Designing a nanobody against the nucleoid-associated protein MESMUL_09060

The target is MESMUL_09060, a nucleoid-associated protein from Sutterellaceae, and the sequence used may represent only one domain of it.

Target sequence: MRGNINSLMAQAAKMQQNLQRLQSELANVEVTGEAGSGAVKVTMTCKYVCKQIQIDPSLYDEDRDMIEDLVTAAVNAALKEVERTTQERMKVATAGMPLPPGMRF

Starting nanobody (VHH) sequence: QVQLVESGGGLVQAGGSLRLSCAASGSFPSDNRMGWYRQAPGKQRELVAAIRSNGRTRYADSVKGRFTISRDNAKNTVYLQMNSLKPGDTAVYYCNLYFLYDSELYSYWGQGTQVTVSS

The two are predicted to dock like this:
Amino acid sequence: MRGNINSLMAQAAKMQQNLQRLQSELANVEVTGEAGSGAVKVTMTCKYVCKQIQIDPSLYDEDRDMIEDLVTAAVNAALKEVERTTQERMKVATAGMPLPPGMRF
Amino acid sequence: QVQLVESGGGLVQAGGSLRLSCAASGSFPSDNRMGWYRQAPGKQRELVAAIRSNGRTRYADSVKGRFTISRDNAKNTVYLQMNSLKPGDTAVYYCNLYFLYDSELYSYWGQGTQVTVSS
């Protein structure tokens, strides 16, 4: 269908605009990663900006290795939450919009 | 589900040596840290030495140069060679194994072995 080619290009442009808007919005979406039953909490944007690290004062009595390992685990948990949240938002931003033949992300 | 069995403690004169051993059994990740803490009467438990499964070590300043930690990963066993012992090294020595699993820290302790250094 000839009119389908022009409609598909319009859908592709709209999709790209939605994804570009999503990228801008992700900078304001925050997630939290935790380790040690919440003894360490890391807050990160979905554009990978670390906003805060919170360490429970009760960890003062632990050795340095344990604190460092818990911080590492909390950072990795936050990174996983970024990935999960970004994928969910991507699915919403692309939901119900068919890809034109030959178009790629 | 993790058990630690210490051995090698005892009475020794100042300047002498002891070798502690601790064997870990049960189910735990290969990426872990084993080590030794000590507690003297009236004092808080303190880290003496630790060794990760990749061989990286850490020592308390008070024992650096006198104590050597090593491990045999195939046997899940950690060793502490204690040389030039001083009366201030008198304590109960506890074996420790810890690891991270699913963002949680798991820590296991032996029953302890007494080290007494006479002057």
């Amino acid at each position: 269908m000839r009119g389908n080619i022009n409609s598909l290009m319009a859908q592709a442009a709209k999709m790209q605009q939605n994804l570009q808007r999503l990228q801008s919005e992700l900078a304001n979406v925050e997630v939290t990663g935790e380790a040690g039953s919440g003894a360490v909490k890391v807050t990160m944007t979905c554009k990978y900006v670390c906003k805060q690290i919170q360490i429970d004062p009760s960890l003062y009595d632990e050795d340095r290795d344990m604190i460092e390992d818990l911080v590492t685990a909390a950072v990795n948990a936050a990174l996983k939450e970024v990935e999960r949240t970004t994928q969910e938002r991507m699915k919403v931003a692309t939901a119900g919009m068919p890809l034109p033949p030959g178009m790629r992300f | 589900q993790v058990q630690l069995v210490e051995s090698g403690g005892g009475l020794v004169q100042a300047g002498g040596s002891l070798r502690l051993s601790c064997a870990a059994s049960g189910s735990f990740p290969s990426d872990n840290r084993m080590g030794w803490y000590r507690q003297a009467p009236g004092k808080q438990r303190e880290l003496v030495a630790a060794i990760r499964s990749n061989g990286r070590t850490r020592y308390a300043d008070s024992v650096k140069g006198r104590f050597t930690i090593s491990r045999d990963n195939a046997k899940n066993t950690v060793y502490l060679q204690m040389n030039s012992l001083k009366p201030g090294d008198t304590a109960v020595y506890y074996c420790n194994l810890y690891f991270l699993y699913d963002s949680e820290l798991y820590s296991y302790w032996g029953q302890g072995t007494q080290v007494t250094v006479s002057s």

The site is a largely acidic stretch of loop and helix, where the target's Glu62, Asp63, Asp65, Glu68 and Asp69 lie among Arg64 and the nonpolar Met66, Leu70 and Ala73. Beside it, a strand turns into a loop at Ala35, Gly36 and Ser37. Residues are numbered sequentially along each chain, without an antibody numbering scheme. All structures and binding outcomes here are computed, not measured.

At the start, the nanobody meets the acids with Arg33 in CDR1, Tyr37 in the framework, and Arg52 and Arg58 in CDR2. In CDR3, Tyr98, Leu100 and Leu105 lie on the helix, while Ser103 and Glu104 reach the neighbouring strand and loop. Each round modifies the current lead, initially this design, and is judged against it.

Round 1 makes the swaps L100F, S103R and L105E, and the predicted effect on binding is a large reduction. In the lead, Leu100 rests on the target's Asp69, Ser103 shares a backbone hydrogen bond with Gly36, and Leu105 covers Met66 and Leu70. The variant cannot be placed reliably. Added bulk and a charge on a nonpolar patch are both plausible causes.

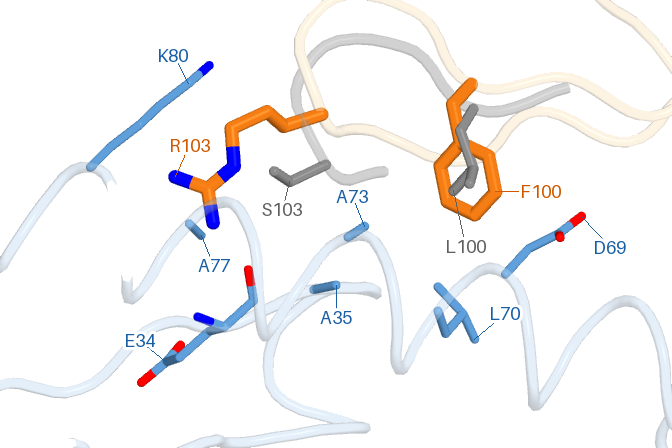
S103R and L100F near the target's Ala35, Asp69 and Leu70, overlaid on the earlier pose, with old side chains gray, new ones orange and target residues blue. Dashes in these pictures mark polar contacts in a single prediction; some don't hold up in repeat predictions, and the text doesn't count them.

In round 2, the model estimates that L100E and E104K greatly diminish binding. No dependable binding mode emerges. A glutamate at binder position 100 would face the like charge of the target's Asp69, and lysine cannot accept hydrogen bonds as Glu104 can at the target's Ser37.

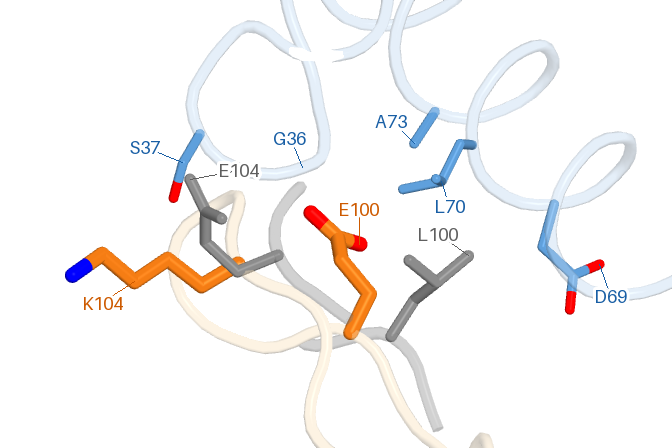
E104K and L100E with the target's Gly36, Ser37 and Asp69.

Round 3, combining R58Y and Y98R, is a predicted loss for binding. The binder's new Arg98 forms salt bridges with Asp65 and Asp69, but Tyr58 gives up the old arginine's bridge to Asp65, and CDR3 loses contacts with the target's Ala35 and Gly36. Extra charge pairing apparently does not make up for these losses.

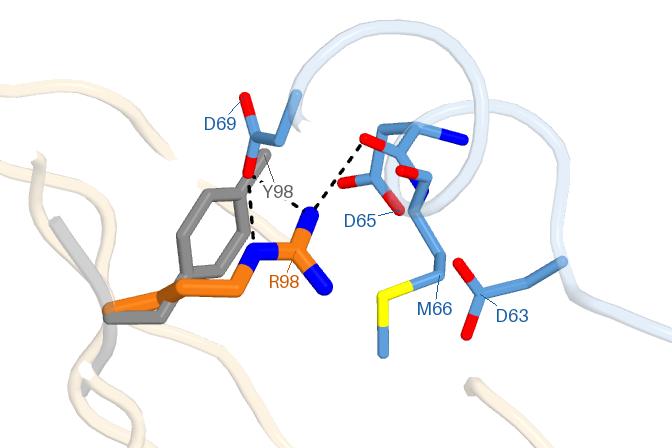
Y98R beside the target's Asp65, Met66 and Asp69, with the old binder overlaid on the new pose.

Round 4 introduces R33K and L100R, whose computed effect is a steep reduction in binding. The binder's Arg33 had paired with Asp63 and Asp65, and lysine keeps that charge. Arginine at position 100 might seem to suit the target's Asp69, yet the complex is left uncertain, so matching charges is evidently not enough.

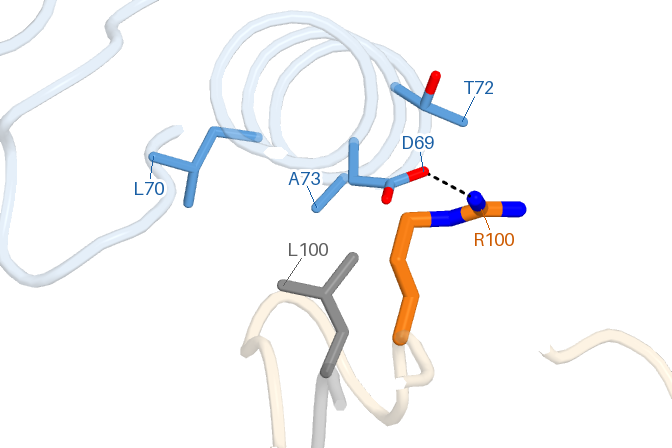
L100R with the target's Asp69, Leu70 and Ala73.

For round 5, the model estimates that L100V and L105V leave binding essentially unchanged. The binder's Val105 still covers Met66 and Leu70, while Val100 only grazes Asp69, Leu70 and Ala73. Both positions seem to tolerate a smaller aliphatic side chain, but the starting design remains the lead.

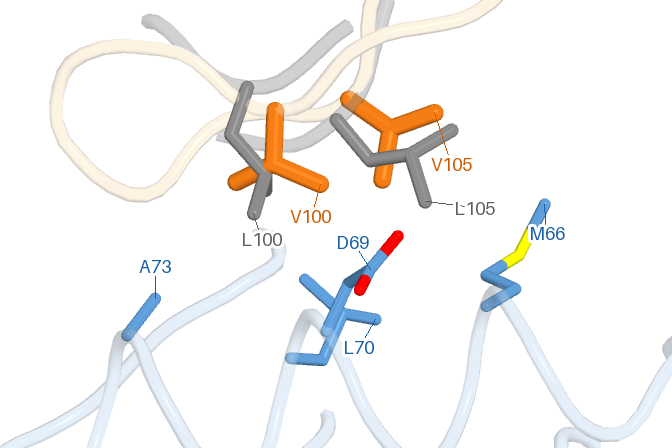
L105V and L100V with the target's Met66, Asp69, Leu70 and Ala73.

Round 6 pairs R33Y with E104S and is a heavy predicted loss. Tyrosine cannot reproduce the salt bridges from the binder's Arg33 to Asp63 and Asp65, and serine may be too short to reach the target's Ser37. Without a trustworthy structure, neither explanation can be checked.

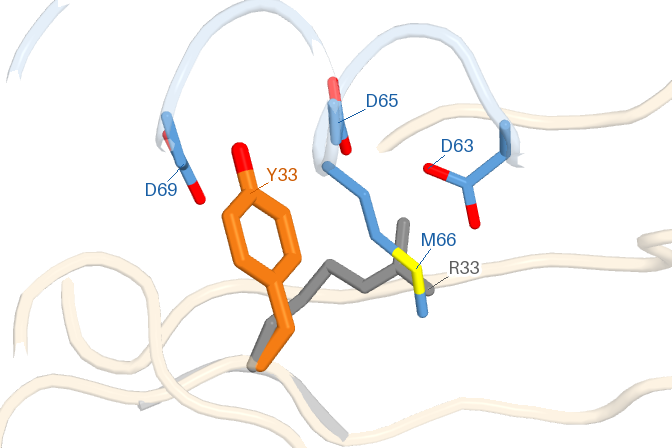
R33Y near the target's Asp63 and Asp65, overlaid on the earlier pose.

In round 7, the expected effect of R52L and E104R is a large drop in binding. Leucine removes the charge with which the binder's Arg52 bridges Asp65 and Asp69, and arginine replaces the acceptor facing Ser37 with a donor. Two separate anchors are altered, and no clear arrangement is found.

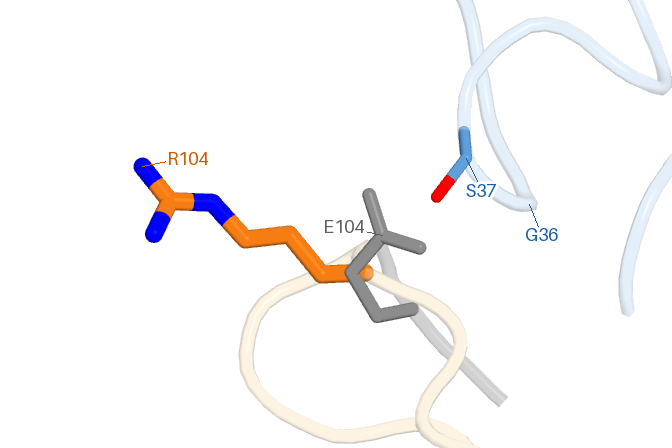
E104R with the target's Gly36 and Ser37.

In round 8, the model estimates that R52Y, R58Y and Y98W diminish binding. The nanobody shifts: Tyr52 hydrogen-bonds to the target's Asp63 and the Met66 backbone, Tyr58 leans on Asp63, and Trp98 lies over Met66 and Leu70 without the old tyrosine's hydrogen bonds. The binder's Arg56 picks up Asp65, but this and the aromatic contacts seem a poor exchange for the lost salt bridges.

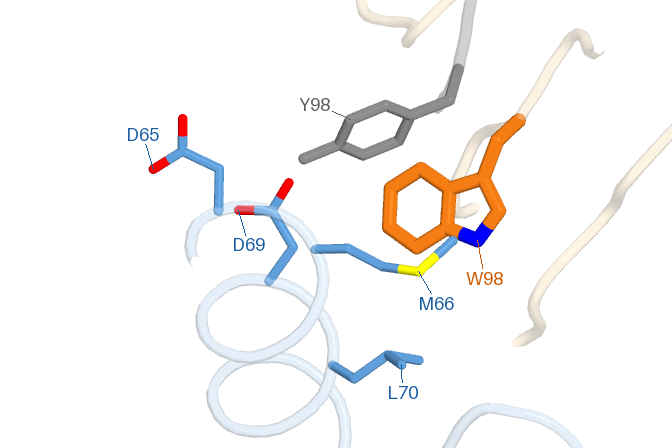
Y98W with the target's Asp65, Met66, Asp69 and Leu70.

Round 9, with R58Q and L100N, is a major computed loss for binding. Glutamine relieves the like-charge approach of the binder's Arg58 to the target's Arg64, but forfeits its bridge to Asp65. Asparagine makes the contact with Asp69 polar, possibly at a cost in shedding water. The variant's position is unresolved.

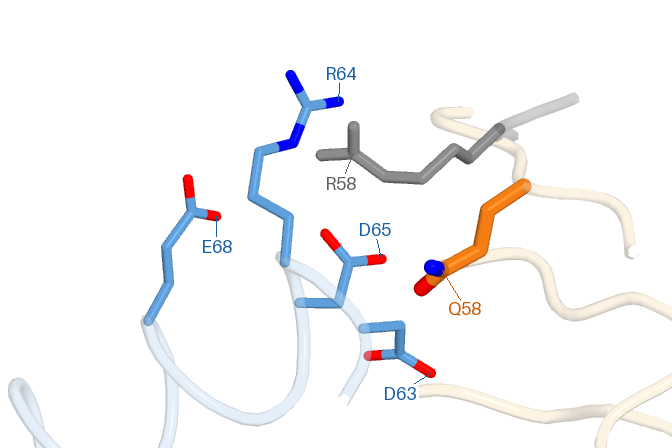
R58Q with the target's Asp63, Arg64, Asp65 and Glu68.

Round 10 brings T57A, Y98W and Y101V, and the predicted effect is a severe reduction, with no credible complex. The binder's Thr57 and Tyr101 had no stable contact with the target, whereas Tyr98 hydrogen-bonded to Asp69 and the backbone of Asp65 and Met66. Losing its hydroxyl may matter, although the other swaps could alter loop shape.

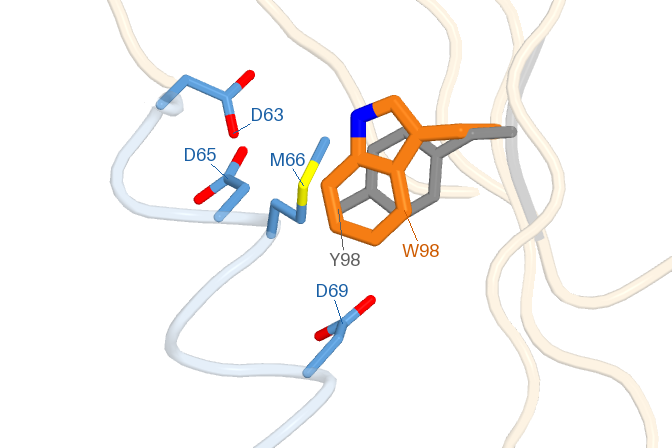
Y98W with the target's Asp63, Asp65, Met66 and Asp69.

For round 11, the model estimates that R52N and L100H sharply weaken binding. Asparagine lacks the length and charge of the binder's Arg52, and histidine puts a polar ring where leucine met the target's Asp69. Either could explain why the variant finds no definite position.

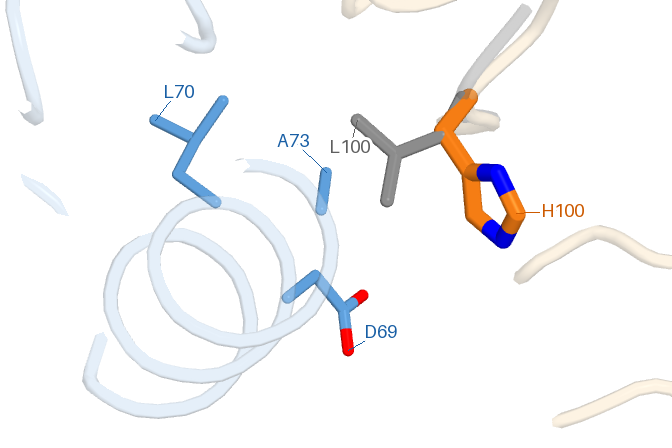
L100H near the target's Asp69, Leu70 and Ala73, overlaid on the earlier pose.

Round 12, combining L100V and S107R, is a predicted gain for binding. The binder's Ser107 had only brushed Met66, whereas arginine lies against it and reaches Glu62 to form a new salt bridge. Val100 again touches the helix lightly, and a few packing contacts elsewhere lapse. Engaging another acid is a plausible benefit, though neither swap is tested alone. Both carry forward into the new lead.

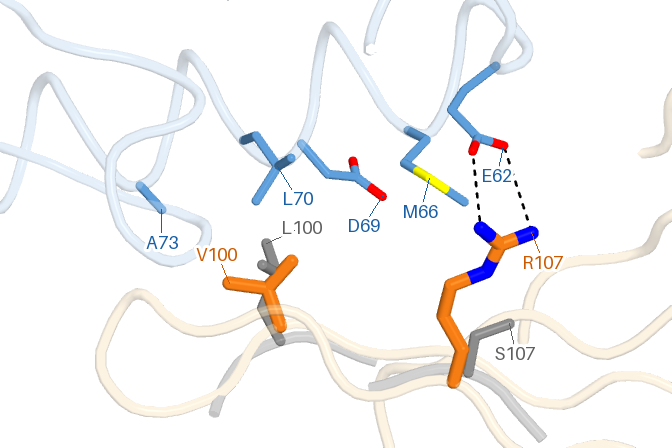
L100V and S107R with the target's Glu62, Met66, Asp69 and Leu70.

Round 13 makes R33S, S103T and R107K, and the computed effect is an improvement. The binder's Ser33 surrenders the arginine's salt bridges, Thr103 preserves the contacts with Ala35 and Gly36, and Lys107 keeps Glu62 but leaves Met66. Elsewhere in the binder, Tyr37 bonds to Glu62, Ala50 meets Asp63, Arg56 pairs with Asp65, and Tyr98 trades its hydrogen bond to Asp69 for one to Asp63. A smaller residue 33 may permit this resettling, but credit cannot be divided. All three swaps enter the current lead.

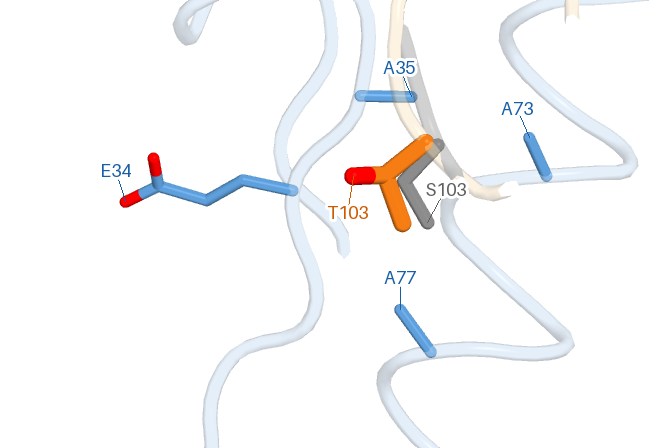
S103T with the target's Glu34, Ala35, Ala73 and Ala77.

In round 14, the model estimates that R52N and R58L greatly diminish binding, and it cannot seat the variant. In the current lead, these two binder arginines together engage the target's Asp63, Asp65, Glu68 and Asp69. Removing both probably leaves too little to complement the acidic surface.

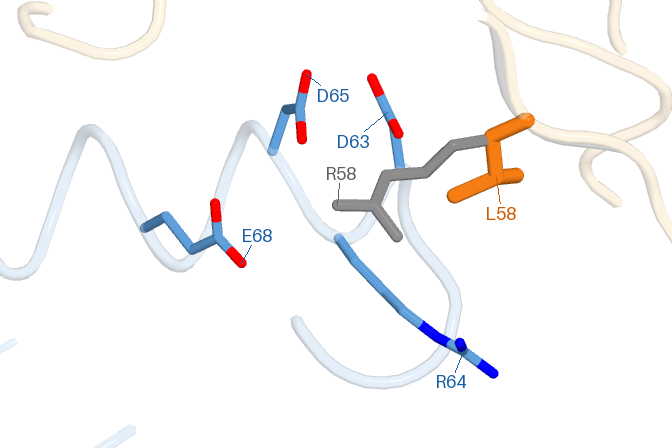
R58L near the target's Asp63, Arg64, Asp65 and Glu68, overlaid on the earlier pose.

Round 15, with R56E and R58Y, is predicted to be roughly binding-neutral, so the lead stays. The binder's Glu56 turns a salt bridge with Asp65 into a like-charge approach, and Tyr58 keeps only a faint touch on Asp63. The contacts do not explain this tolerance, but it suggests that these two arginines are dispensable in this design.

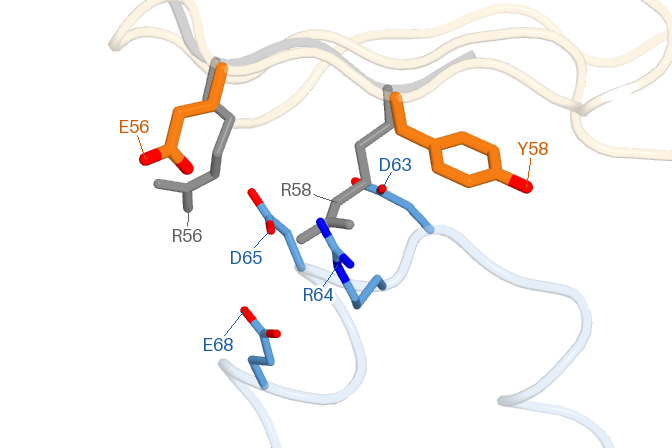
R58Y and R56E with the target's Asp63, Arg64, Asp65 and Glu68.

Round 16 introduces S33K, R52S and Y98L, with a large reduction in predicted binding and no reliable structure. The binder regains a long side chain near Asp63, but loses Arg52's salt bridges and Tyr98's hydrogen bonds to Asp63 and the Met66 backbone. Charge at position 33 apparently cannot stand in for them.

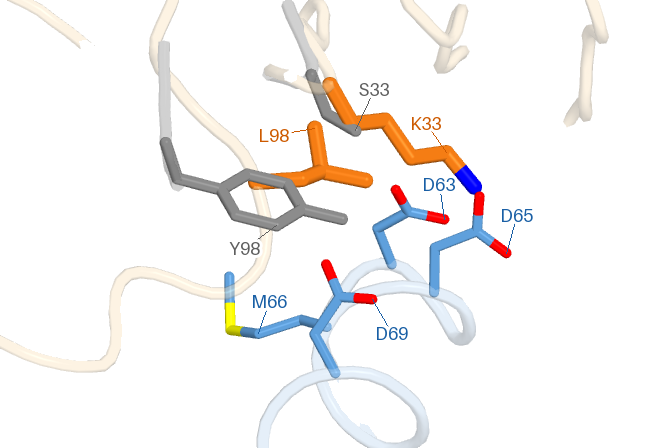
Y98L and S33K near the target's Asp63, Asp65 and Met66, overlaid on the earlier pose.

For round 17, the model estimates that R58I and K107R make little difference to binding. The binder's Ile58 replaces salt bridges with packing against Arg64 and Asp65, while Arg107 holds Glu62 and regains Met66. Arg52 loses its bridge to Asp65, and Ser33 gains a hydrogen bond to Asp63. These changes may offset one another, and neither swap is kept.

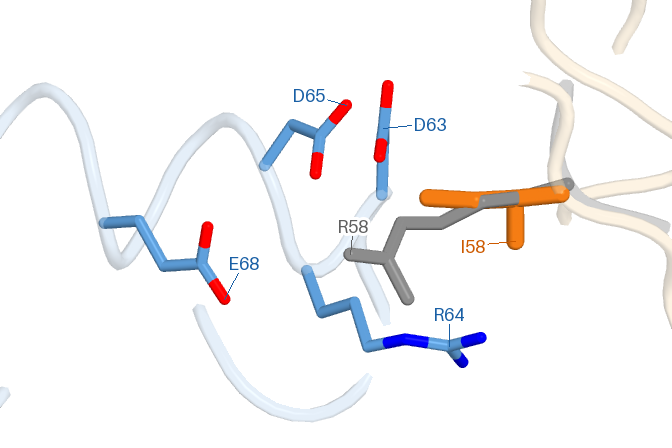
R58I with the target's Asp63, Arg64, Asp65 and Glu68.

Round 18, combining A50G, T103P and L105M, is a large predicted loss. In the binder, glycine removes the methyl group that touched Asp63, and methionine puts a more flexible chain over Met66 and Leu70. Proline has no amide hydrogen and constrains the backbone, so it could disrupt the pairing with Gly36. The placement is too uncertain to distinguish these possibilities.

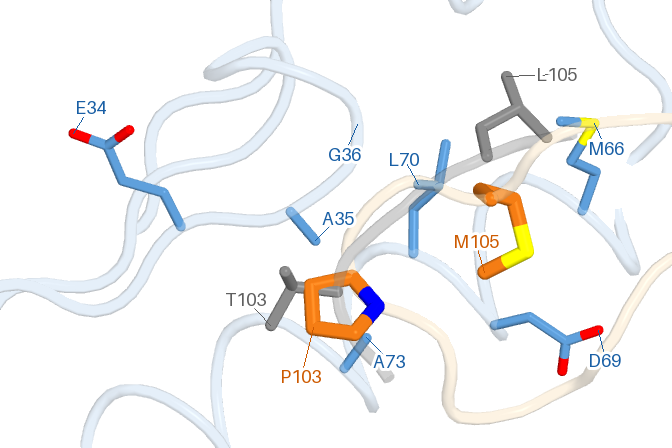
T103P and L105M with the target's Ala35, Gly36, Met66 and Leu70.

Round 19 makes R52G and Y98E, and the expected effect on binding is a steep reduction. Glycine abolishes the binder's reach from position 52 to Asp65 and Asp69, while glutamate replaces the ring on Asp63 and Met66 with a negative charge. Repulsion and lost contacts could both account for the absence of a convincing complex.

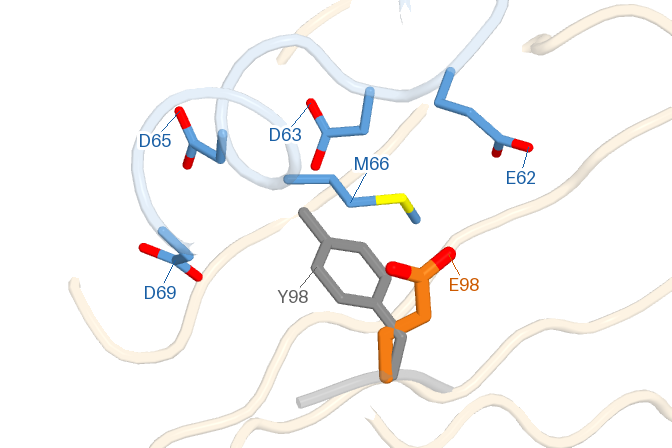
Y98E near the target's Asp63, Asp65 and Met66, overlaid on the earlier pose.

The best design overall is that of round 13, which differs from the start by R33S, L100V, S103T and S107K. Its predicted binding is far better than that of the starting nanobody, although the modelled interface is only moderately certain.

Final sequence: QVQLVESGGGLVQAGGSLRLSCAASGSFPSDNSMGWYRQAPGKQRELVAAIRSNGRTRYADSVKGRFTISRDNAKNTVYLQMNSLKPGDTAVYYCNLYFVYDTELYKYWGQGTQVTVSS

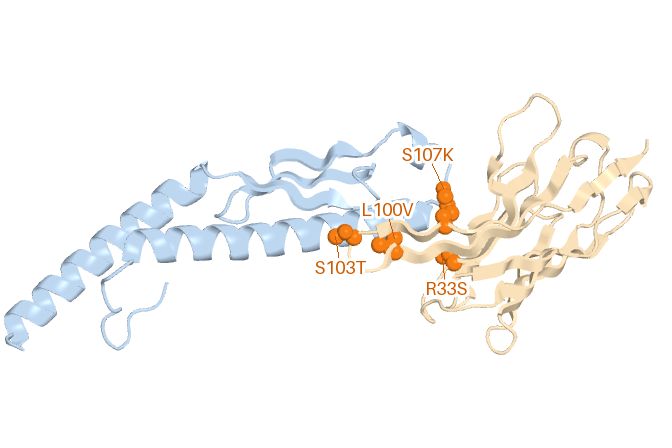
The final complex, with the target pale blue, the binder pale orange and side chains that differ from the start shown as orange spheres.

The predictions favor a binder that combines well-placed positive charges with compact nonpolar contacts, with the caveat that every swap was made alongside others. Arg52, facing the target's Asp65 and Asp69, and Tyr98, against Asp63 and Met66, appear central, since every variant replacing either fares worse. The same holds for Glu104 at the target's Ser37. Lysine or arginine at binder position 107 suits Glu62, and the binder's Tyr37 adds a hydrogen bond there. Binder positions 100 and 105 favor leucine or valine on the helix, and position 103 favors serine or threonine with its backbone paired to Gly36. Serine serves at position 33, while positions 56 and 58 can be forgiving despite their salt bridges.

The predictions argue against aromatic, polar or charged side chains at binder position 100, arginine or proline at 103, a positive charge at 104, and a negative one at 98 or 105. Even on this acidic site, positive charge is favored only where it reaches a partner without disturbing the fit of CDR3.